Q: The target is a bacterial YbjN domain-containing protein, or possibly one domain of it, and the binder is a 74-residue minibinder.

Target sequence: MRTTQDIENYLTQLGADYKVIKEGLWMVNLKDVDIDNLVISYVPPLVVFRINLMPVPEKRREEFFKRLLELNAMEMIHGAYGLEGDKIVLIDTLQVENLDLNEIQASIEALYFAVSHHFQELTAYLK

Starting binder: MKLTDKEVREVAIQFLRMLSRKELAKGRFTKEEFKNFVEKSGNPEYEEFSEEIVEKVLEEAERIIREMKKVLKR

Computed backbone of the complex, before any changes:
């Protein structure tokens, strides 16, 4: 079973710009995107990757939520958009069992891709 | 048949989603890998793609991977 030290070693090997918030909780800075950090949580049997992306828009909510469902179906390599309270999040979840470098890399890179390509379109709904 | 840039990107993403995390890491893809994807997808529209369309989709898939990898490079 992978430990918090194993995950931290993987983040270092990947060259991630991360900070340890506490044991089992890391913040990864995603360069070139105008959002808060990606948060990685070690909660066995899972490792959870999460971005708090934006608030739910006040207008055109039906159209906005339909668009998120379409993005989930057609434009996510890994992970998905979700609704947590009044905020839109991106989440990807991995099993701790046999977790390797490539899986952590793919999760970080896929969520970055989603933000890079979708953020402008989605935040237009806040205007 | 002609695809918009958006449609090419959507197909490329579906292709990338079916790859293992190790296969994603290599960052280059072959027409044989795309043929396997088409067979697994069961989507008749993908079976009708010309070689020109397949090449555009693979180029887009490789561009996406290069873009994704920027997040972890300095």
């Amino acid at each position: 079973m992978r430990t918090t030290q194993d995950i931290e070693n993987y983040l270092t090997q990947l060259g991630a710009d991360y900070k340890v918030i506490k044991e089992g909780l890391w913040m990864v800075n995603l360069k070139d995107v105008d959002i808060d950090n990606l948060v990685i949580s070690y909660v066995p049997p899972l490792v959870v990757f999460r971005i708090n992306l934006m608030p739910v828009p006040e207008k055109r909510r039906e159209e906005f939520f339909k668009r998120l469902l379409e993005l989930n179906a057609m434009e996510m390599i890994h992970g998905a958009y979700g609704l947590e309270g009044d905020k839109i999040v991106l989440i990807d979840t991995l099993q701790v069992e046999n977790l390797d470098l490539n899986e952590i890399q793919a999760s970080i890179e896929a969520l970055y891709f989603a933000v890079s390509h979708h953020f402008q379109e989605l935040t237009a709904y806040l205007k | 048949m002609k695809l918009t840039d958006k449609e090419v990107r959507e197909v490329a993403i579906q292709f990338l989603r079916m790859l293992s995390r190790k296969e994603l890491a290599k960052g280059r893809f072959t027409k044989e890998e795309f043929k396997n994807f088409v067979e697994k997808s069961g989507n008749p529209e993908y079976e009708e793609f010309s070689e020109e369309i397949v090449e555009k989709v693979l180029e887009e898939a490789e561009r996406i991977i290069r873009e994704m990898k920027k997040v972890l490079k300095r």

Where do they meet?

A: Mainly along the target helix carrying Glu109, Tyr112 and Phe113, and the stretch from Asn72 to His78. Binder helices 1, 2 and 5 face this site. Every structure and outcome here is computed, with nothing measured. Each step is compared with the parent, the best design so far.

Q: Binder Val71, in helix 5, rests against target Leu30, Glu109 and Tyr112. Would V71I tighten or loosen the grip?

A: Neither, the prediction suggests, so the parent stays. The slightly larger isoleucine trades target Leu30 for Phe113, apparently an even exchange.

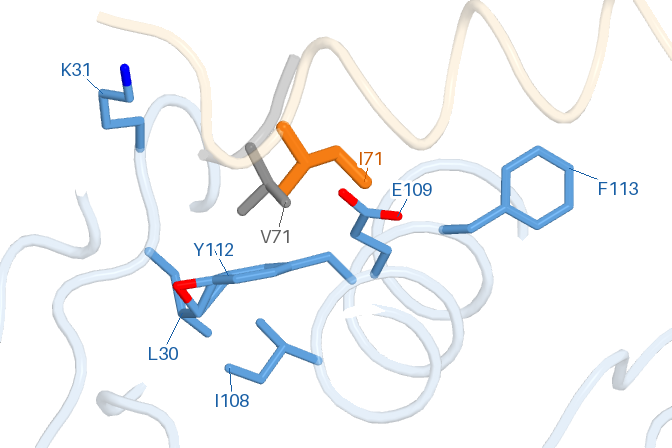
V71I near target Leu30, Tyr112 and Phe113, with the old side chain gray, the new one orange and target residues blue. The close-ups each come from a single predicted structure, whose polar contacts are dashed; the text counts only contacts that most of the models share.

Q: Lys22, in binder helix 2, grazes target Asn102. Does K22H compromise binding?

A: No, it is predicted to match the parent and is not kept. Histidine meets target Asn102 and hydrogen-bonds to Asp100, but such peripheral bonds may offer little over bonds to water.

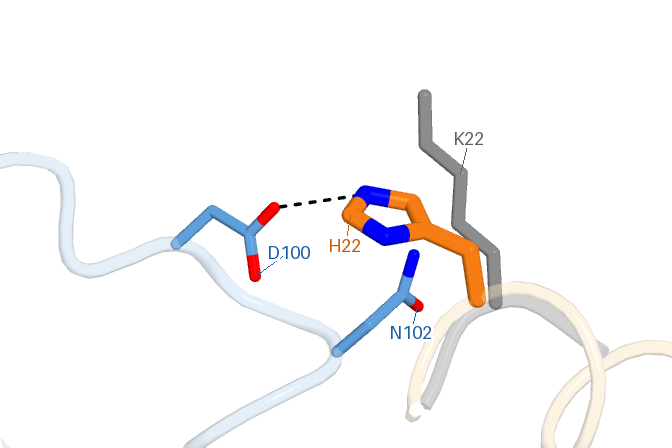
K22H beside target Asp100 and Asn102.

Q: Binder Leu16, in helix 1, touches target Ile77, while Glu67, in helix 5, hydrogen-bonds to target His117. Does L16R/E67N leave binding unchanged?

A: No, predicted binding falls sharply, and the pair is dropped. No reliable pose emerges. A charge beside the target's hydrophobic Ile77 could be costly, as could shortening the partner of His117, but neither is isolated.

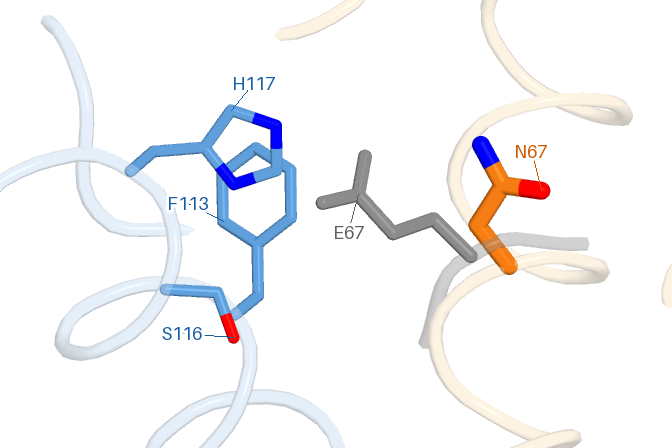
E67N with target Phe113, Ser116 and His117.

Q: The binder's terminal Arg74 brushes target Gly15, Ala16, Asp17 and Lys31. With R74S, should we expect improvement?

A: No, expect no meaningful change, and the parent stands. Serine only skims target Lys31, suggesting that this tail residue contributes little.

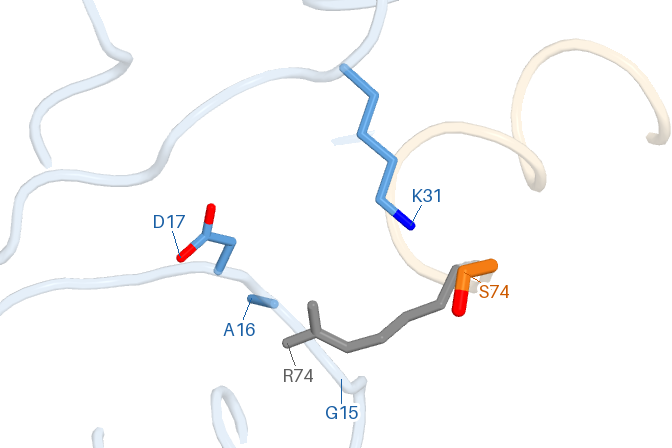
R74S near target Gly15, Ala16, Asp17 and Lys31.

Q: Met68, in binder helix 5, lies against target Ile77, Glu109, Ala110 and Phe113. What does M68F do to the strength of the complex?

A: It is predicted to weaken it, so it is discarded. The binder cannot be placed with confidence; a rigid ring may be too bulky here.

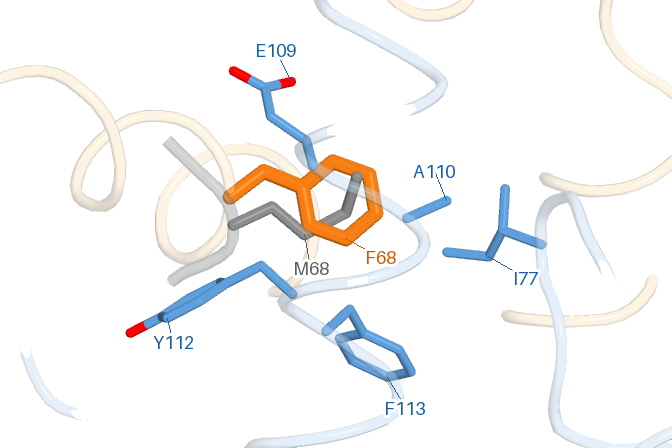
M68F among target Ile77, Glu109, Ala110 and Phe113.

Q: Ala25, in binder helix 2, just reaches target Asn102. Does A25F reduce binding?

A: No, predicted binding holds, and the parent remains. The ring lies over target Gln105, Ala106 and Glu109, a largely polar surface that may offer it little reward.

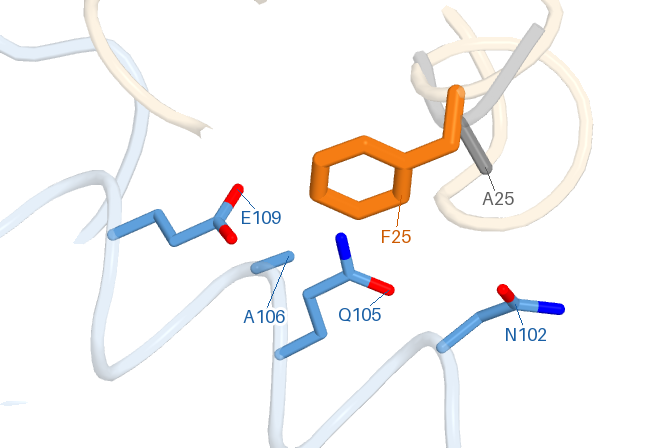
A25F with target Asn102, Gln105, Ala106 and Glu109.

Q: Arg9, in binder helix 1, forms a salt bridge with target Glu75. Would R9F tighten or loosen the grip?

A: It is predicted to tighten it, and becomes the parent. Phe9 contacts target Glu75, Phe113 and His117; nestling among rings probably outweighs the lost salt bridge. Elsewhere, binder Lys69 pairs with target Glu109, and binder Glu67 loses its hydrogen bond to His117.

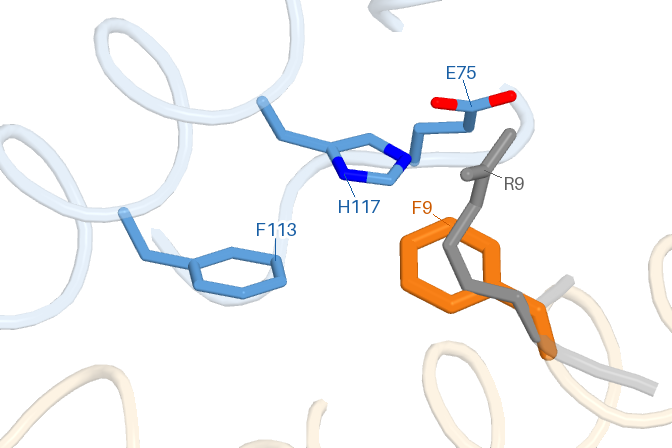
R9F beside target Glu75, Phe113 and His117.

Q: Binder Glu10, in helix 1, touches target Met74 and sits near the like-charged Glu75. Lys69, in helix 5, has that salt bridge to target Glu109. Does E10L/K69R compromise binding?

A: No, it is a predicted improvement, and both carry forward. Leu10 covers target Met74 and Glu75, while Arg69 only grazes target Gln105 and Glu109. Replacing a repelling charge with a hydrophobic group is a plausible cause, though the mutations are not separated.

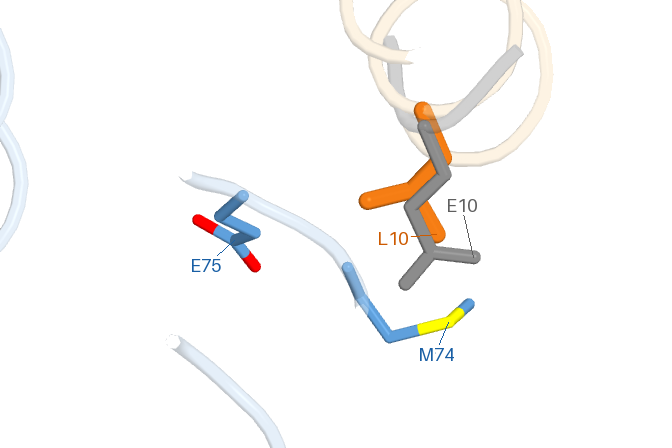
E10L beside target Met74 and Glu75.

Q: Binder Val71 now fits among target Leu30, Ile108, Glu109 and Tyr112. Does V71I leave binding unchanged on this parent?

A: No, predicted binding goes down, so valine stays. Isoleucine keeps those partners and adds target Lys31. The contacts do not explain the decline, though room may be limited in this parent.

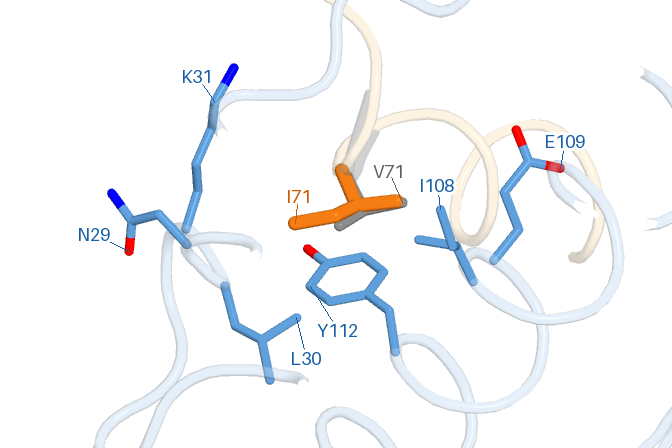
V71I with target Leu30, Lys31, Ile108, Glu109 and Tyr112.

Q: If we introduced V71Y at that same spot, should we expect improvement?

A: No, expect a decline; the parent is unchanged. Tyrosine retains target Tyr112 and hydrogen-bonds to Ser116 but leaves Leu30, Ile108 and Glu109. It seems too large for the recess valine occupies.

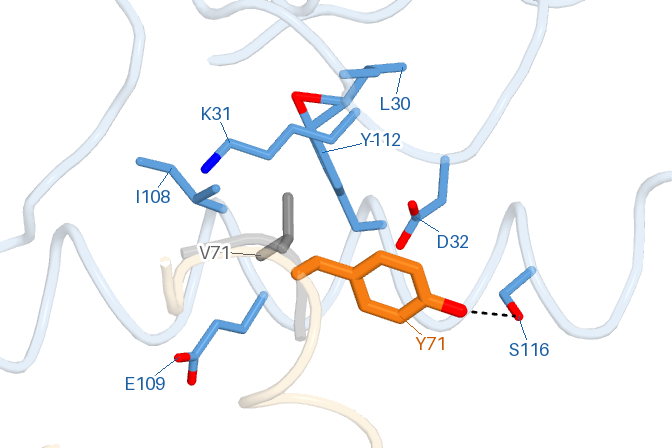
V71Y with target Leu30, Ile108, Tyr112 and Ser116.

Q: Arg17, in binder helix 1, hydrogen-bonds to the target backbone at Asn72, Ala73 and Met76. Leu24, in helix 2, lightly touches target Ile77, His78 and Ala106. What does R17L/L24K do to the complex?

A: It weakens it greatly in the prediction and is set aside. No dependable arrangement is found. Leucine's side chain cannot make those hydrogen bonds, and lysine may bring a charge near nonpolar surface; either could be responsible.

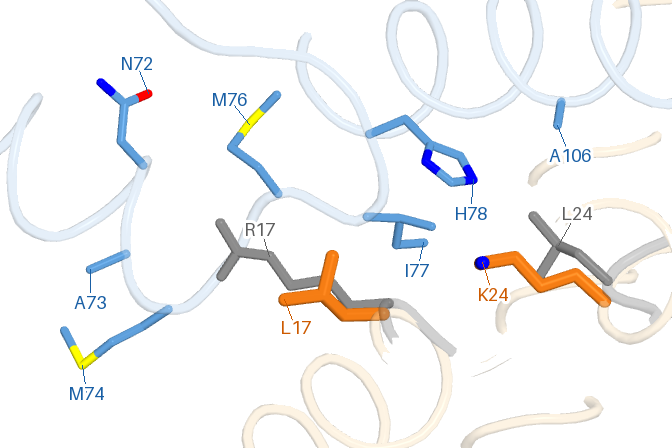
R17L/L24K with target Asn72, Ala73, Met76, Ile77, His78 and Ala106.

Q: Binder Phe9 meets target Glu75, Phe113 and His117, and Val71 remains in its recess. Does F9R/V71I reduce binding?

A: Yes, a reduction is predicted, and neither is kept. Arg9 finds no stable partner, and Ile71 holds only target Leu30 and Tyr112. Losing the ring probably hurts, but V71I alone already sets this parent back.

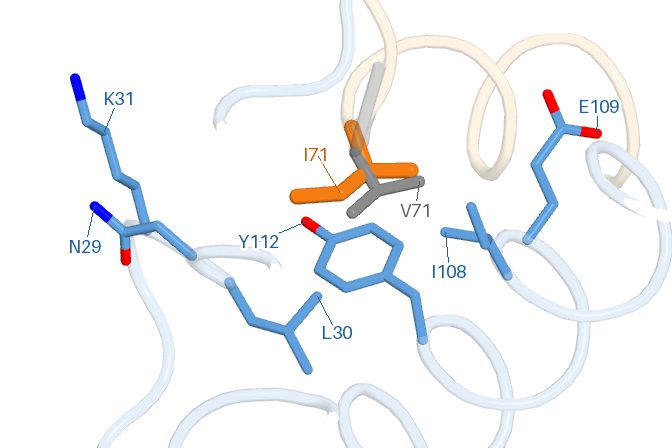
V71I near target Leu30, Ile108, Glu109 and Tyr112.

Q: Binder Met68 still contacts target Ile77, Glu109, Ala110 and Phe113. Would M68A tighten or loosen the grip?

A: The prediction is a tighter grip, making this the new parent. Alanine touches only target Glu109, so added contact is not the explanation. Given the decline with phenylalanine, a small, helix-favoring residue may let helix 5 settle more comfortably.

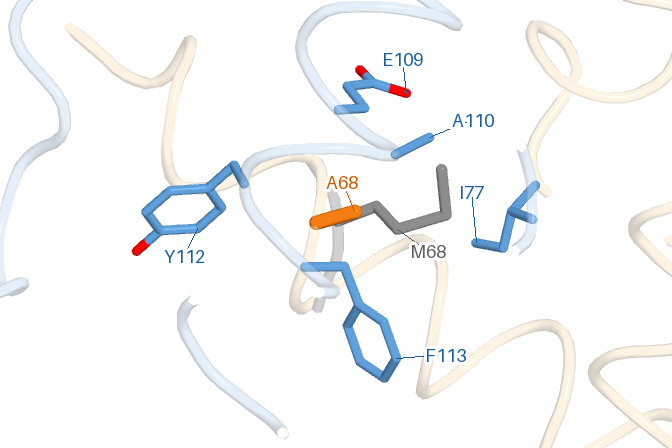
M68A among target Ile77, Glu109, Ala110 and Phe113.

Q: Ile13, in binder helix 1, leans on target Glu75, and Val71 keeps its usual partners. Does I13V/V71M compromise binding?

A: Yes, severely by prediction, so the parent stays. Val13 touches target Glu75 and Phe113. Met71 reaches target Val33 and keeps Tyr112 but abandons Leu30, Ile108 and Glu109. That echoes tyrosine's poor fit, though valine's weaker helix preference at position 13 could also matter.

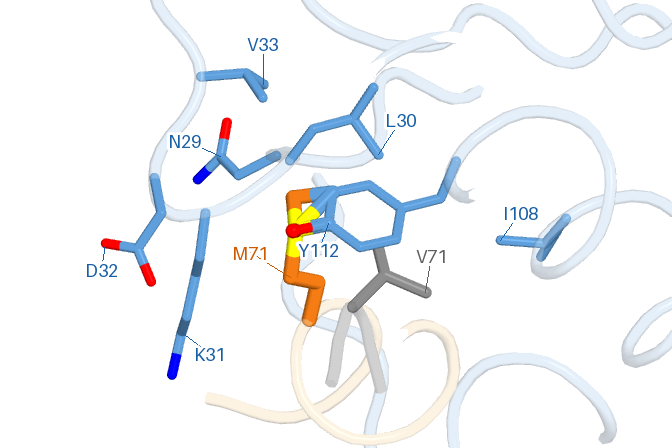
V71M with target Leu30, Val33, Ile108 and Tyr112.

Q: Arg21, in binder helix 2, forms a salt bridge with target Asp92 and hydrogen-bonds to His78, Ser107 and the Glu103 backbone. Does R21Q leave binding unchanged?

A: Yes, essentially unchanged in the prediction, and arginine stays. Glutamine loses those bonds and rests against target Asn102, Glu103 and Ala106. Perhaps arginine's network only repays the cost of shedding water from its charge.

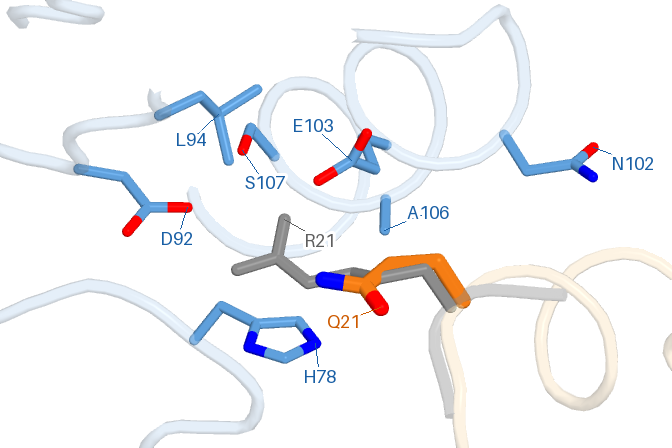
R21Q with target His78, Asp92, Asn102, Glu103, Ala106 and Ser107.

Q: Binder Val71 still meets target Leu30, Ile108, Glu109 and Tyr112. With Ala68 in place, should we expect V71I to help?

A: No, expect no real change, so valine remains. Isoleucine keeps the same partners. Its extra carbon seems tolerated in some parents, but helps in none.

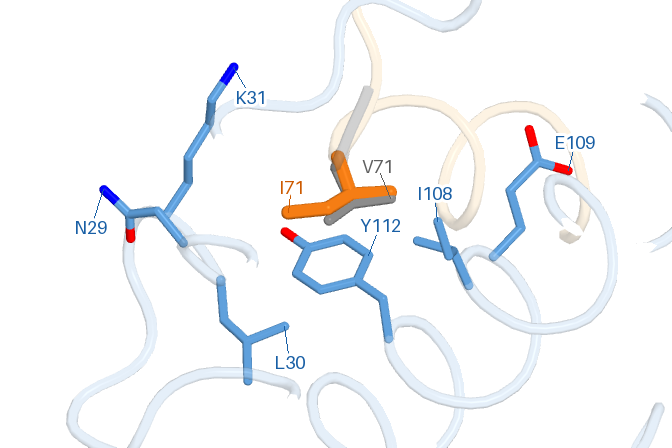
V71I among target Leu30, Ile108, Glu109 and Tyr112.

Q: Which design comes out best?

A: The one carrying R9F/E10L/M68A/K69R, predicted to bind far better than the start, with a confidently modelled interface.

Final binder: MKLTDKEVFLVAIQFLRMLSRKELAKGRFTKEEFKNFVEKSGNPEYEEFSEEIVEKVLEEAERIIREARKVLKR

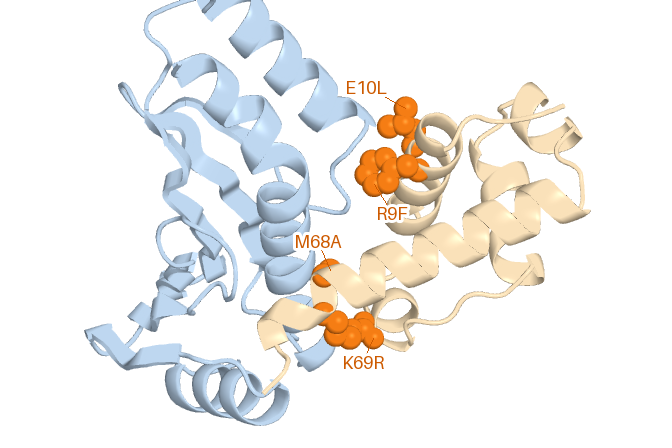
The final complex, with the target pale blue, the binder pale orange and side chains that differ from the start as orange spheres.

Q: What does this target want from a binder?

A: The predictions favor an aromatic ring at binder position 9, against target Phe113 and His117, a small residue at 68, and compact valine at 71, among target Leu30, Ile108 and Tyr112. Leu10 over target Met74 and Arg69, which finally forms a salt bridge with target Glu109, are favored as a pair.

Binder Leu16 against target Ile77, and Arg17 on the target backbone, look worth keeping, although each is changed only alongside another mutation. Binder positions 21, 22, 25 and 74 tolerate the substitutions tried, without predicted gain. The predictions argue against large rings at 68 or 71, and against the combinations L16R/E67N, R17L/L24K and I13V/V71M.